Engineer: What stands out on this target, the DUF4031 domain-containing protein from Bacteria, is a loop aspartate that two arginines of our nanobody reach at once. Hydrophobic side chains from neighbouring strands and helices surround it. These are the two starting sequences, each numbered straight along its chain.
Target: MTVYVDDAVHPWRGERWAHLLADTLDELHAFAARLGIPRRAFQNRTSGAHYDVTAALRERAIALGAMPISRHRDRALVRAVIDNARRQGRGLAP
Starting binder: QVQLVESGGGLVQVGGSLRLSCVVSGSDISGAVLGWYRQAPGKRREMVADINSSDYTNYAGSVKGRFTISRDNAKKTSYLQMNNVKPEDTGVYYCRLRSSGLYWGQGTQVTVSS

This is the structural model for those sequences.
Amino acid sequence: MTVYVDDAVHPWRGERWAHLLADTLDELHAFAARLGIPRRAFQNRTSGAHYDVTAALRERAIALGAMPISRHRDRALVRAVIDNARRQGRGLAP
Amino acid sequence: QVQLVESGGGLVQVGGSLRLSCVVSGSDISGAVLGWYRQAPGKRREMVADINSSDYTNYAGSVKGRFTISRDNAKKTSYLQMNNVKPEDTGVYYCRLRSSGLYWGQGTQVTVSS
């Protein structure tokens, strides 16, 4: 499992939201399916391939094996994960 | 150039133990996520264990309680301690480094015999 969740810091509609990211699209989609997230929720804009998850769903993701990452502790790593997500959203190698 | 070299693979009896090592050259590992993956013949490569820069660990359900991932940043090394091994643990074990890039080792064979 090469799946990551960042911090749940984005308030929206009374929830806090984080991003579910992965090193490959196959892993991302398979993991989201295990969380019960429908494929239509997939975000594939120029900002990178990801799913949005609530703080509650983030905790379930971690329990299922997603690796937590933090911009406060691991800024360079978080940037690399996001840059890779952008490459994969455009169909490029990881 | 970043290189990952696994060692410690080989033949091990069911119920036995084996320790795999992965030495990283050409990069610092202190801010990285390190992992161990395995591939059995005819199967896809699957995650076995991951460890982040704060020593948070994840394990595949099939190895929880039996395997332990660890890291030594000063030695640029990741370890996988394999205890109470089962025949289904047979496969090629790859270490992985996620840092500014994603890097894989060449793999080391582990064969569990009865």

Analyst: The aspartate is the target's D23, and the binder arginines are R96 and R98, both in CDR3. Everything we discuss here, structures and outcomes alike, is computed by a model; none of it has been measured.

Engineer: Start in CDR2 with S54D. S54 hydrogen-bonds to the target's R73. For predicted binding, is this mutant an upgrade or a downgrade?

Analyst: Neither; the model calls it a sideways move, so the starting sequence remains the working design. D54 packs against R73 and forms a salt bridge with it. The opposite charges suit each other, yet the contacts don't show why that adds nothing.

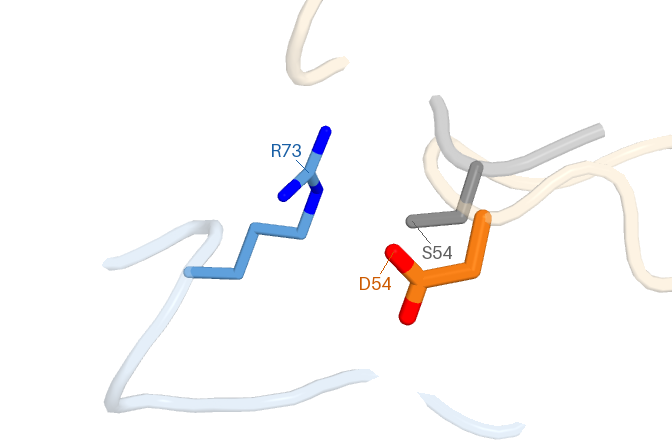
Close-up of S54D, with the old side chain gray, the new one orange and the target's R73 blue. In every panel, a dashed line is a polar contact in that particular model; a bond that most other predictions lack is treated as absent in the text.

Engineer: Same position, other chemistry: S54I, again replacing the serine that hydrogen-bonds to R73. Is it a favourable change for binding?

Analyst: Yes, favourable by prediction, and S54I joins the working design. I54 packs on the target's R73, while neighbouring S53 picks up a hydrogen bond to that arginine. Isoleucine is bulkier and greasier than serine, so it may rest well against the carbon part of R73's side chain.

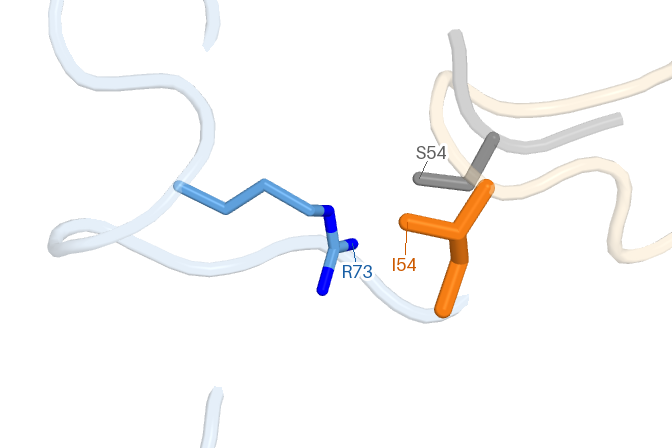
Close-up of S54I beside the target's R73.

Engineer: Now CDR3, with R96V. R96 hydrogen-bonds to the target's T2 and makes a salt bridge with D23. What happens to binding in this mutant?

Analyst: It likely goes down, and by a lot; the working design stands. The model can't place this mutant on the target with any confidence, so there are no new contacts to read. Valine has no charge to offer D23, which probably matters.

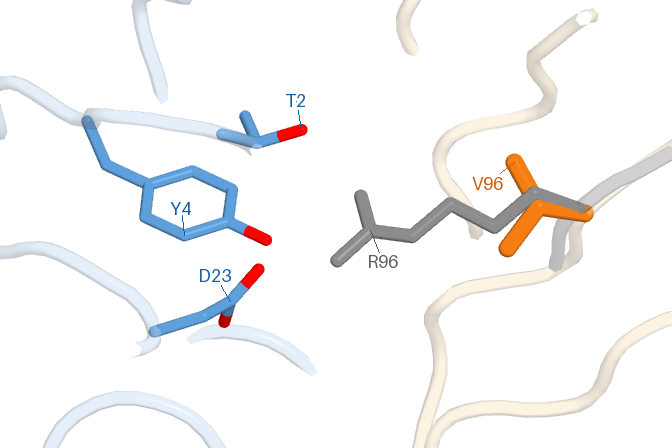
R96V laid onto the earlier design's pose, with the target's T2, Y4 and D23.

Engineer: Over to I51R in CDR2. I51 only grazes the target's M67. Keep or toss, binding-wise?

Analyst: Either; predicted binding is unaffected, and the working design is unchanged. R51 also just grazes M67, though Y56 gains a hydrogen bond to the backbone of the target's I62. A side chain with so little contact probably has little to lose.

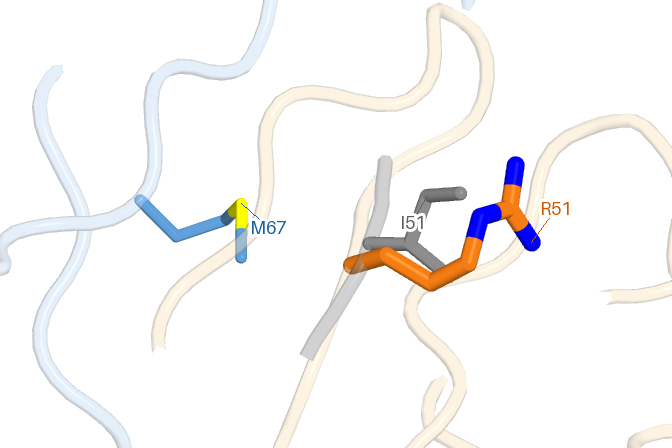
Close-up of I51R near the target's M67.

Engineer: Back to R96, this time as R96T. The arginine still holds T2 and D23 on the target. Would ordering this mutant give me a better binder than I have now?

Analyst: No, a much worse one is expected, so R96 stays. Again the model finds no pose it trusts. Threonine is polar but short and uncharged, so it can't replace the salt bridge to D23.

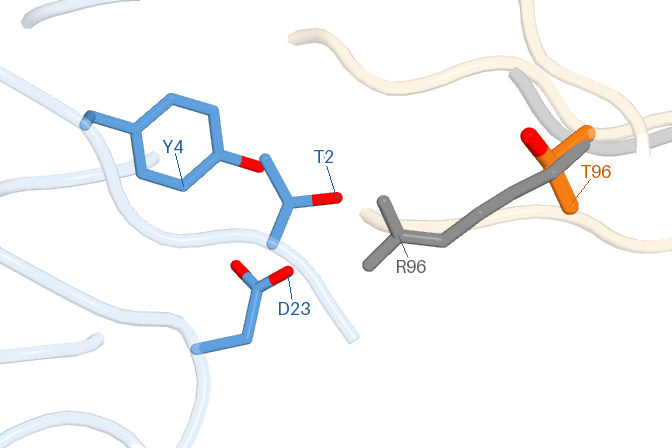
R96T laid onto the earlier design's pose, with the target's T2, Y4 and D23.

Engineer: Next is the other CDR3 arginine, in R98L. R98 packs on the target's Y4 and L77 and shares the salt bridge to D23. Should this edit be avoided?

Analyst: No, it is predicted to improve binding, and R98L enters the working design. L98 keeps the packing on Y4 and L77 but gives up D23, which R96 still holds. R96 trades its hydrogen bond to T2 for one to Y4, V33 now packs on L77, and Y37 lets go of M1. Leucine probably suits this hydrophobic patch better than a charged side chain does.

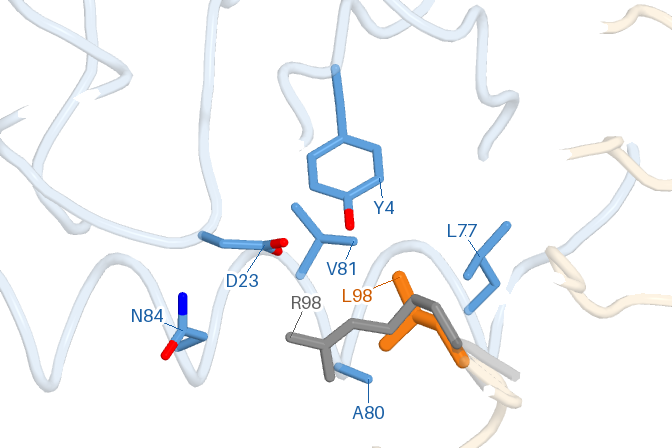
Close-up of R98L, with the target's Y4, D23, L77, A80, V81 and N84.

Engineer: In CDR1, take V33L. V33 packs on the target's L77. Upgrade or downgrade?

Analyst: Neither; it's a predicted sideways move, and V33 stays in the working design. L33 reaches Y4 and M67 as well as L77. The longer side chain plausibly explains the wider reach, but the contacts don't explain why binding fails to gain.

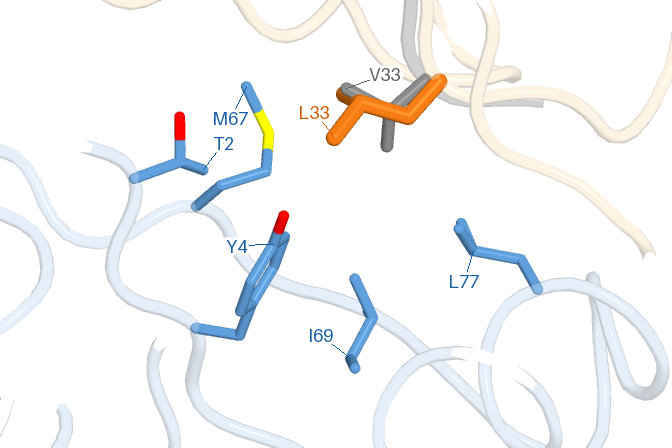
Close-up of V33L, with the target's T2, Y4, M67, I69 and L77.

Engineer: R96 once more, now as R96K, which keeps the positive charge. The arginine currently hydrogen-bonds to the target's Y4 and pairs with D23. Is lysine favourable here?

Analyst: No, strongly unfavourable by prediction, so the arginine remains. The model has no trustworthy pose for this mutant either. Positive charge alone seems insufficient; arginine's larger head can form more hydrogen bonds, which may be what counts.

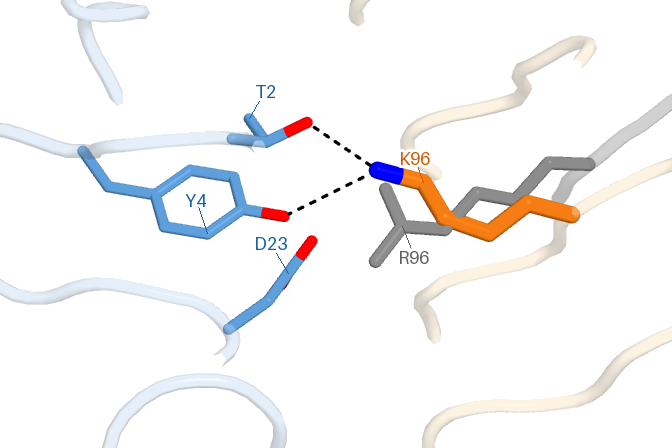
R96K, with the target's T2, Y4 and D23.

Engineer: A pair this time: Y56S/L98F. Y56, in CDR2, packs on the target's I62 and P68 and hydrogen-bonds to the backbone of I62. L98 packs on Y4 and L77. What happens to binding?

Analyst: It likely drops sharply, and neither edit is carried forward. No reliable pose comes out. Serine lacks tyrosine's aromatic surface, which may contribute, but the two edits came together and the blame can't be divided.

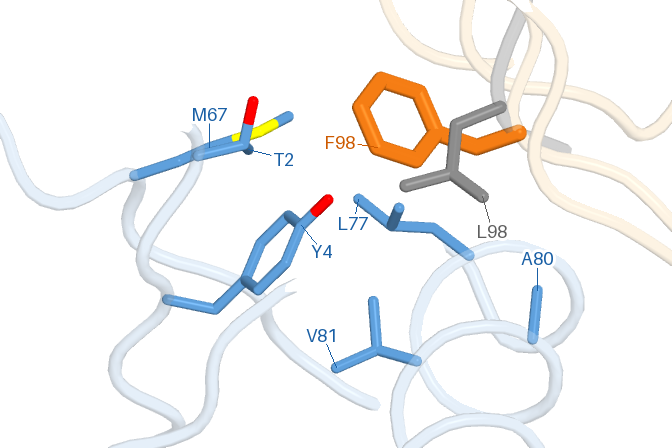
Close-up of the L98F edit, with the target's T2, Y4, M67, L77, A80 and V81.

Engineer: Still in CDR2, S53T. S53 hydrogen-bonds to the target's R73 and D74. Keep or toss?

Analyst: Toss; binding is predicted to worsen, so S53 stays. T53 holds both hydrogen bonds and adds packing on D74, and D50 gains a hydrogen bond to T2. On paper nothing is lost, so the contacts don't explain the result. The extra methyl group may fit poorly.

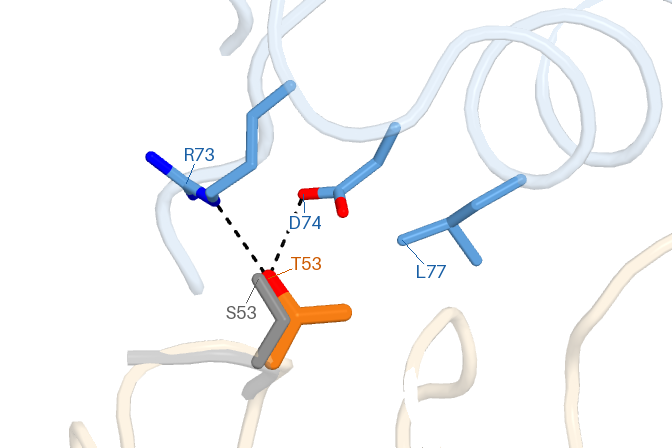
Close-up of S53T, with the target's R73, D74 and L77.

Engineer: Another pair: V33L/N58V. V33 packs on L77. N58, in CDR2, packs on the target's G65 and hydrogen-bonds to its backbone. Would ordering this mutant give me a better binder?

Analyst: Yes, a better binder is expected, and both edits enter the working design. L33 packs on Y4, M67 and L77. V58 loses the hydrogen bond but packs on G65 and M67, while D50 swaps its packing on M67 for a hydrogen bond to T2. V33L alone was neutral, so the gain appears once N58V is added, perhaps because valine suits greasy M67. N58V has not been tried alone.

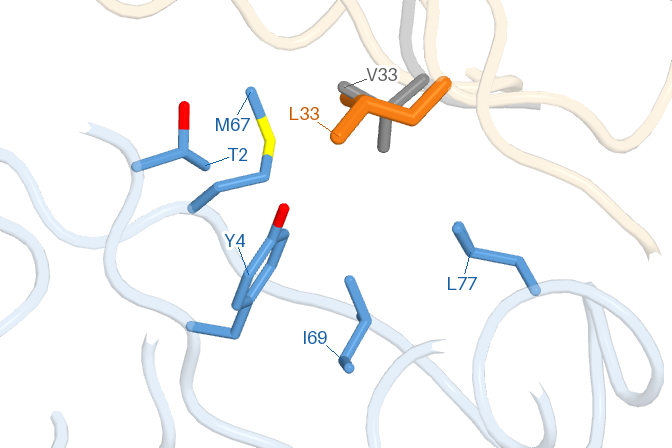
Close-up of the V33L edit in the paired mutant, with the target's T2, Y4, M67, I69 and L77.

Engineer: G101S, in CDR3. G101 has no steady contact with the target. Should it be avoided?

Analyst: Not necessarily; it's predicted neutral, and the working design keeps its glycine. S101 finds no steady contact either, which fits a position that sits off the interface.

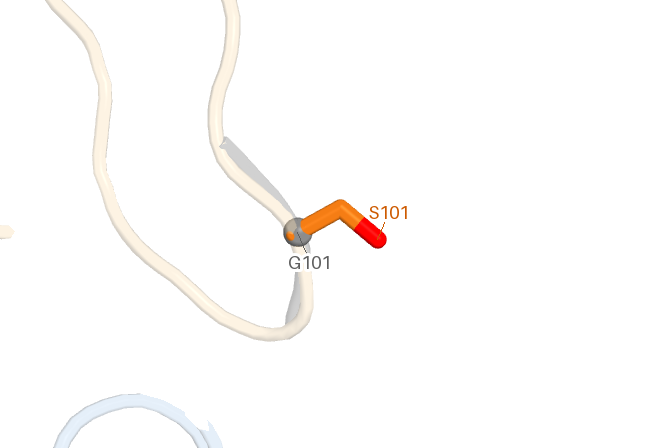
Close-up of G101S, where no target residue is near enough to be drawn.

Engineer: Then L33A, trimming the leucine that packs on the target's Y4, M67 and L77. Upgrade or downgrade?

Analyst: A large downgrade, by prediction; L33 stays. A33 touches only L77. Around it, Y56 leaves M67, R96 loses its hydrogen bond to Y4, and L98 leaves L77. New contacts from G31, Y37 and D50 don't make up for this. Alanine is probably too small to fill the space.

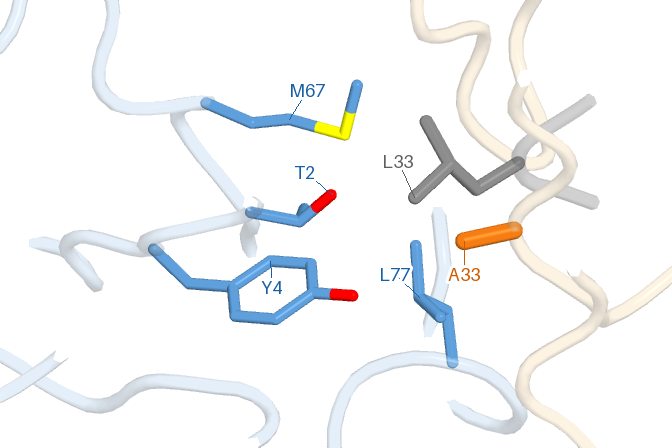
Close-up of L33A, with the target's T2, Y4, M67 and L77.

Engineer: Go larger, with L33F/S99A. L33 has the same three partners, and S99, in CDR3, only brushes the target's A76, L77 and A80. Is this favourable?

Analyst: No, unfavourable by prediction, and the working design holds. F33 keeps all three partners and adds I69 and D74, and L98 gains V81. A99 brushes the same residues as before. However, M47 leaves M1 and Y56 leaves M67. Phenylalanine's bulk may disturb its neighbours, though this pair can't show which edit is responsible.

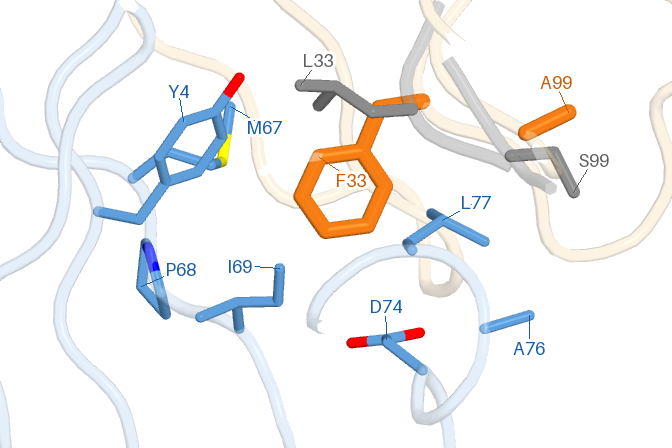
Close-up of L33F/S99A, with the target's Y4, M67, P68, I69, D74, A76 and L77.

Engineer: L33V/I51S next. L33 packs on Y4, M67 and L77, and I51 grazes M67. What happens to binding?

Analyst: It likely falls a long way, so neither edit is kept. The model gives no dependable pose. Both new side chains are smaller, which may cost contact, but the edits can't be separated.

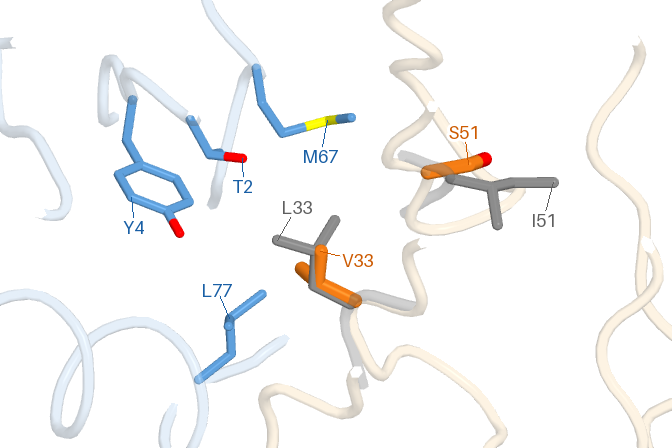
L33V/I51S laid onto the earlier design's pose, with the target's T2, Y4, M67 and L77.

Engineer: I54D puts an acid where the isoleucine packs on the target's R73. Keep or toss?

Analyst: Toss; binding is predicted to worsen greatly, and I54 stays. D54 still packs on R73 and adds a salt bridge, but M47 loses M1. As with S54D, the charge pair brings no predicted gain, and here it costs the isoleucine's greasy surface, a likely part of the loss.

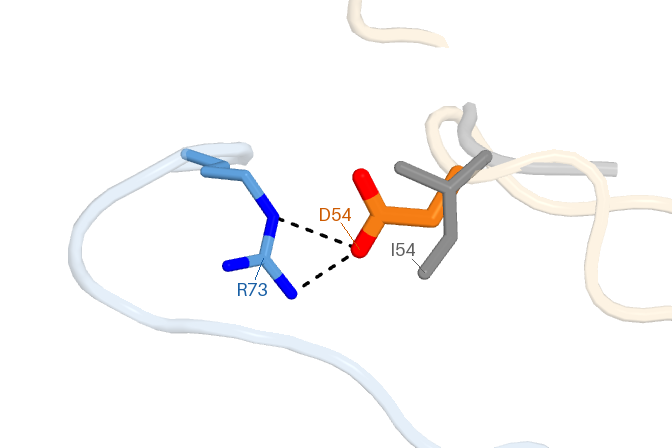
Close-up of I54D beside the target's R73.

Engineer: L33F by itself, then, replacing the leucine on Y4, M67 and L77. Would it be a better binder to order?

Analyst: No, a worse one is expected, and L33 remains. F33 again adds I69 and D74, L98 reaches V81, and D50 packs on M67, while Y56 leaves M67. More contacts don't mean better predicted binding. Phenylalanine alone brings a loss, so S99A isn't needed to explain the earlier pair.

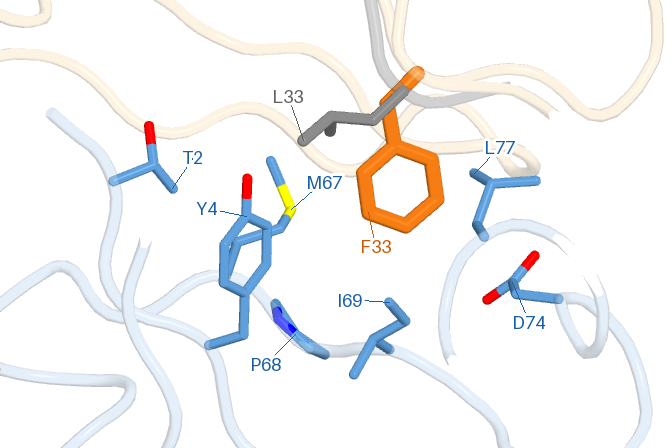
Close-up of L33F, with the target's T2, Y4, M67, P68, I69, D74 and L77.

Engineer: And D50Y, in CDR2? D50 hydrogen-bonds to the target's T2. Should it be avoided?

Analyst: Yes, binding is predicted to drop steeply, so D50 stays. Y50 packs on T2 instead of hydrogen-bonding to it, and L102 gains N84. Tyrosine is far bulkier and lacks the charge, so it is probably a poor stand-in.

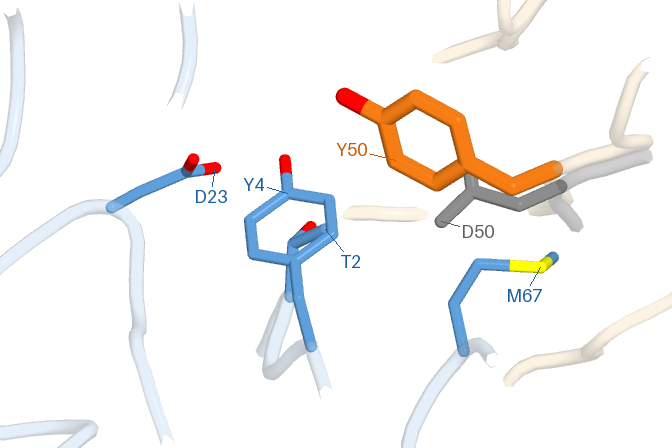
Close-up of D50Y, with the target's T2, Y4, D23 and M67.

Engineer: So which design comes out on top?

Analyst: The working design, carrying V33L, S54I, N58V and R98L, and predicted to bind far better than the start.
Best design: QVQLVESGGGLVQVGGSLRLSCVVSGSDISGALLGWYRQAPGKRREMVADINSIDYTVYAGSVKGRFTISRDNAKKTSYLQMNNVKPEDTGVYYCRLLSSGLYWGQGTQVTVSS

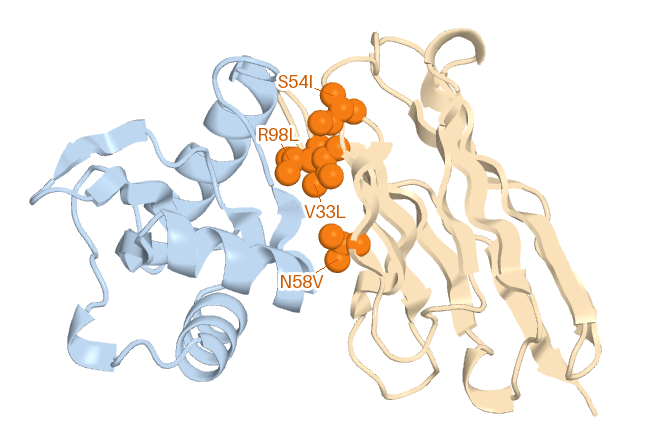
The whole complex, with the target pale blue, the binder pale orange and the side chains that differ from the start shown as orange spheres.

Engineer: What does this target want from a binder?

Analyst: The predictions favor one firm charged anchor with well-sized hydrophobic side chains around it. Keep arginine at 96 for D23; valine, threonine and even lysine all fare far worse. At 98, leucine beats arginine against Y4 and L77. At 33, leucine suits Y4, M67 and L77: alanine is much too small and phenylalanine worse, while valine matched leucine only in an earlier design.

In CDR2, isoleucine at 54 is favored over serine or aspartate against R73, so avoid chasing that salt bridge. Valine at 58 looks good beside M67, though it was tested only together with L33. Keep D50 and S53, since the replacements tried there lose ground. Keeping Y56 is prudent, but its one change came paired with another. Positions 51 and 101 tolerated the single edits tried, so they offer little to gain.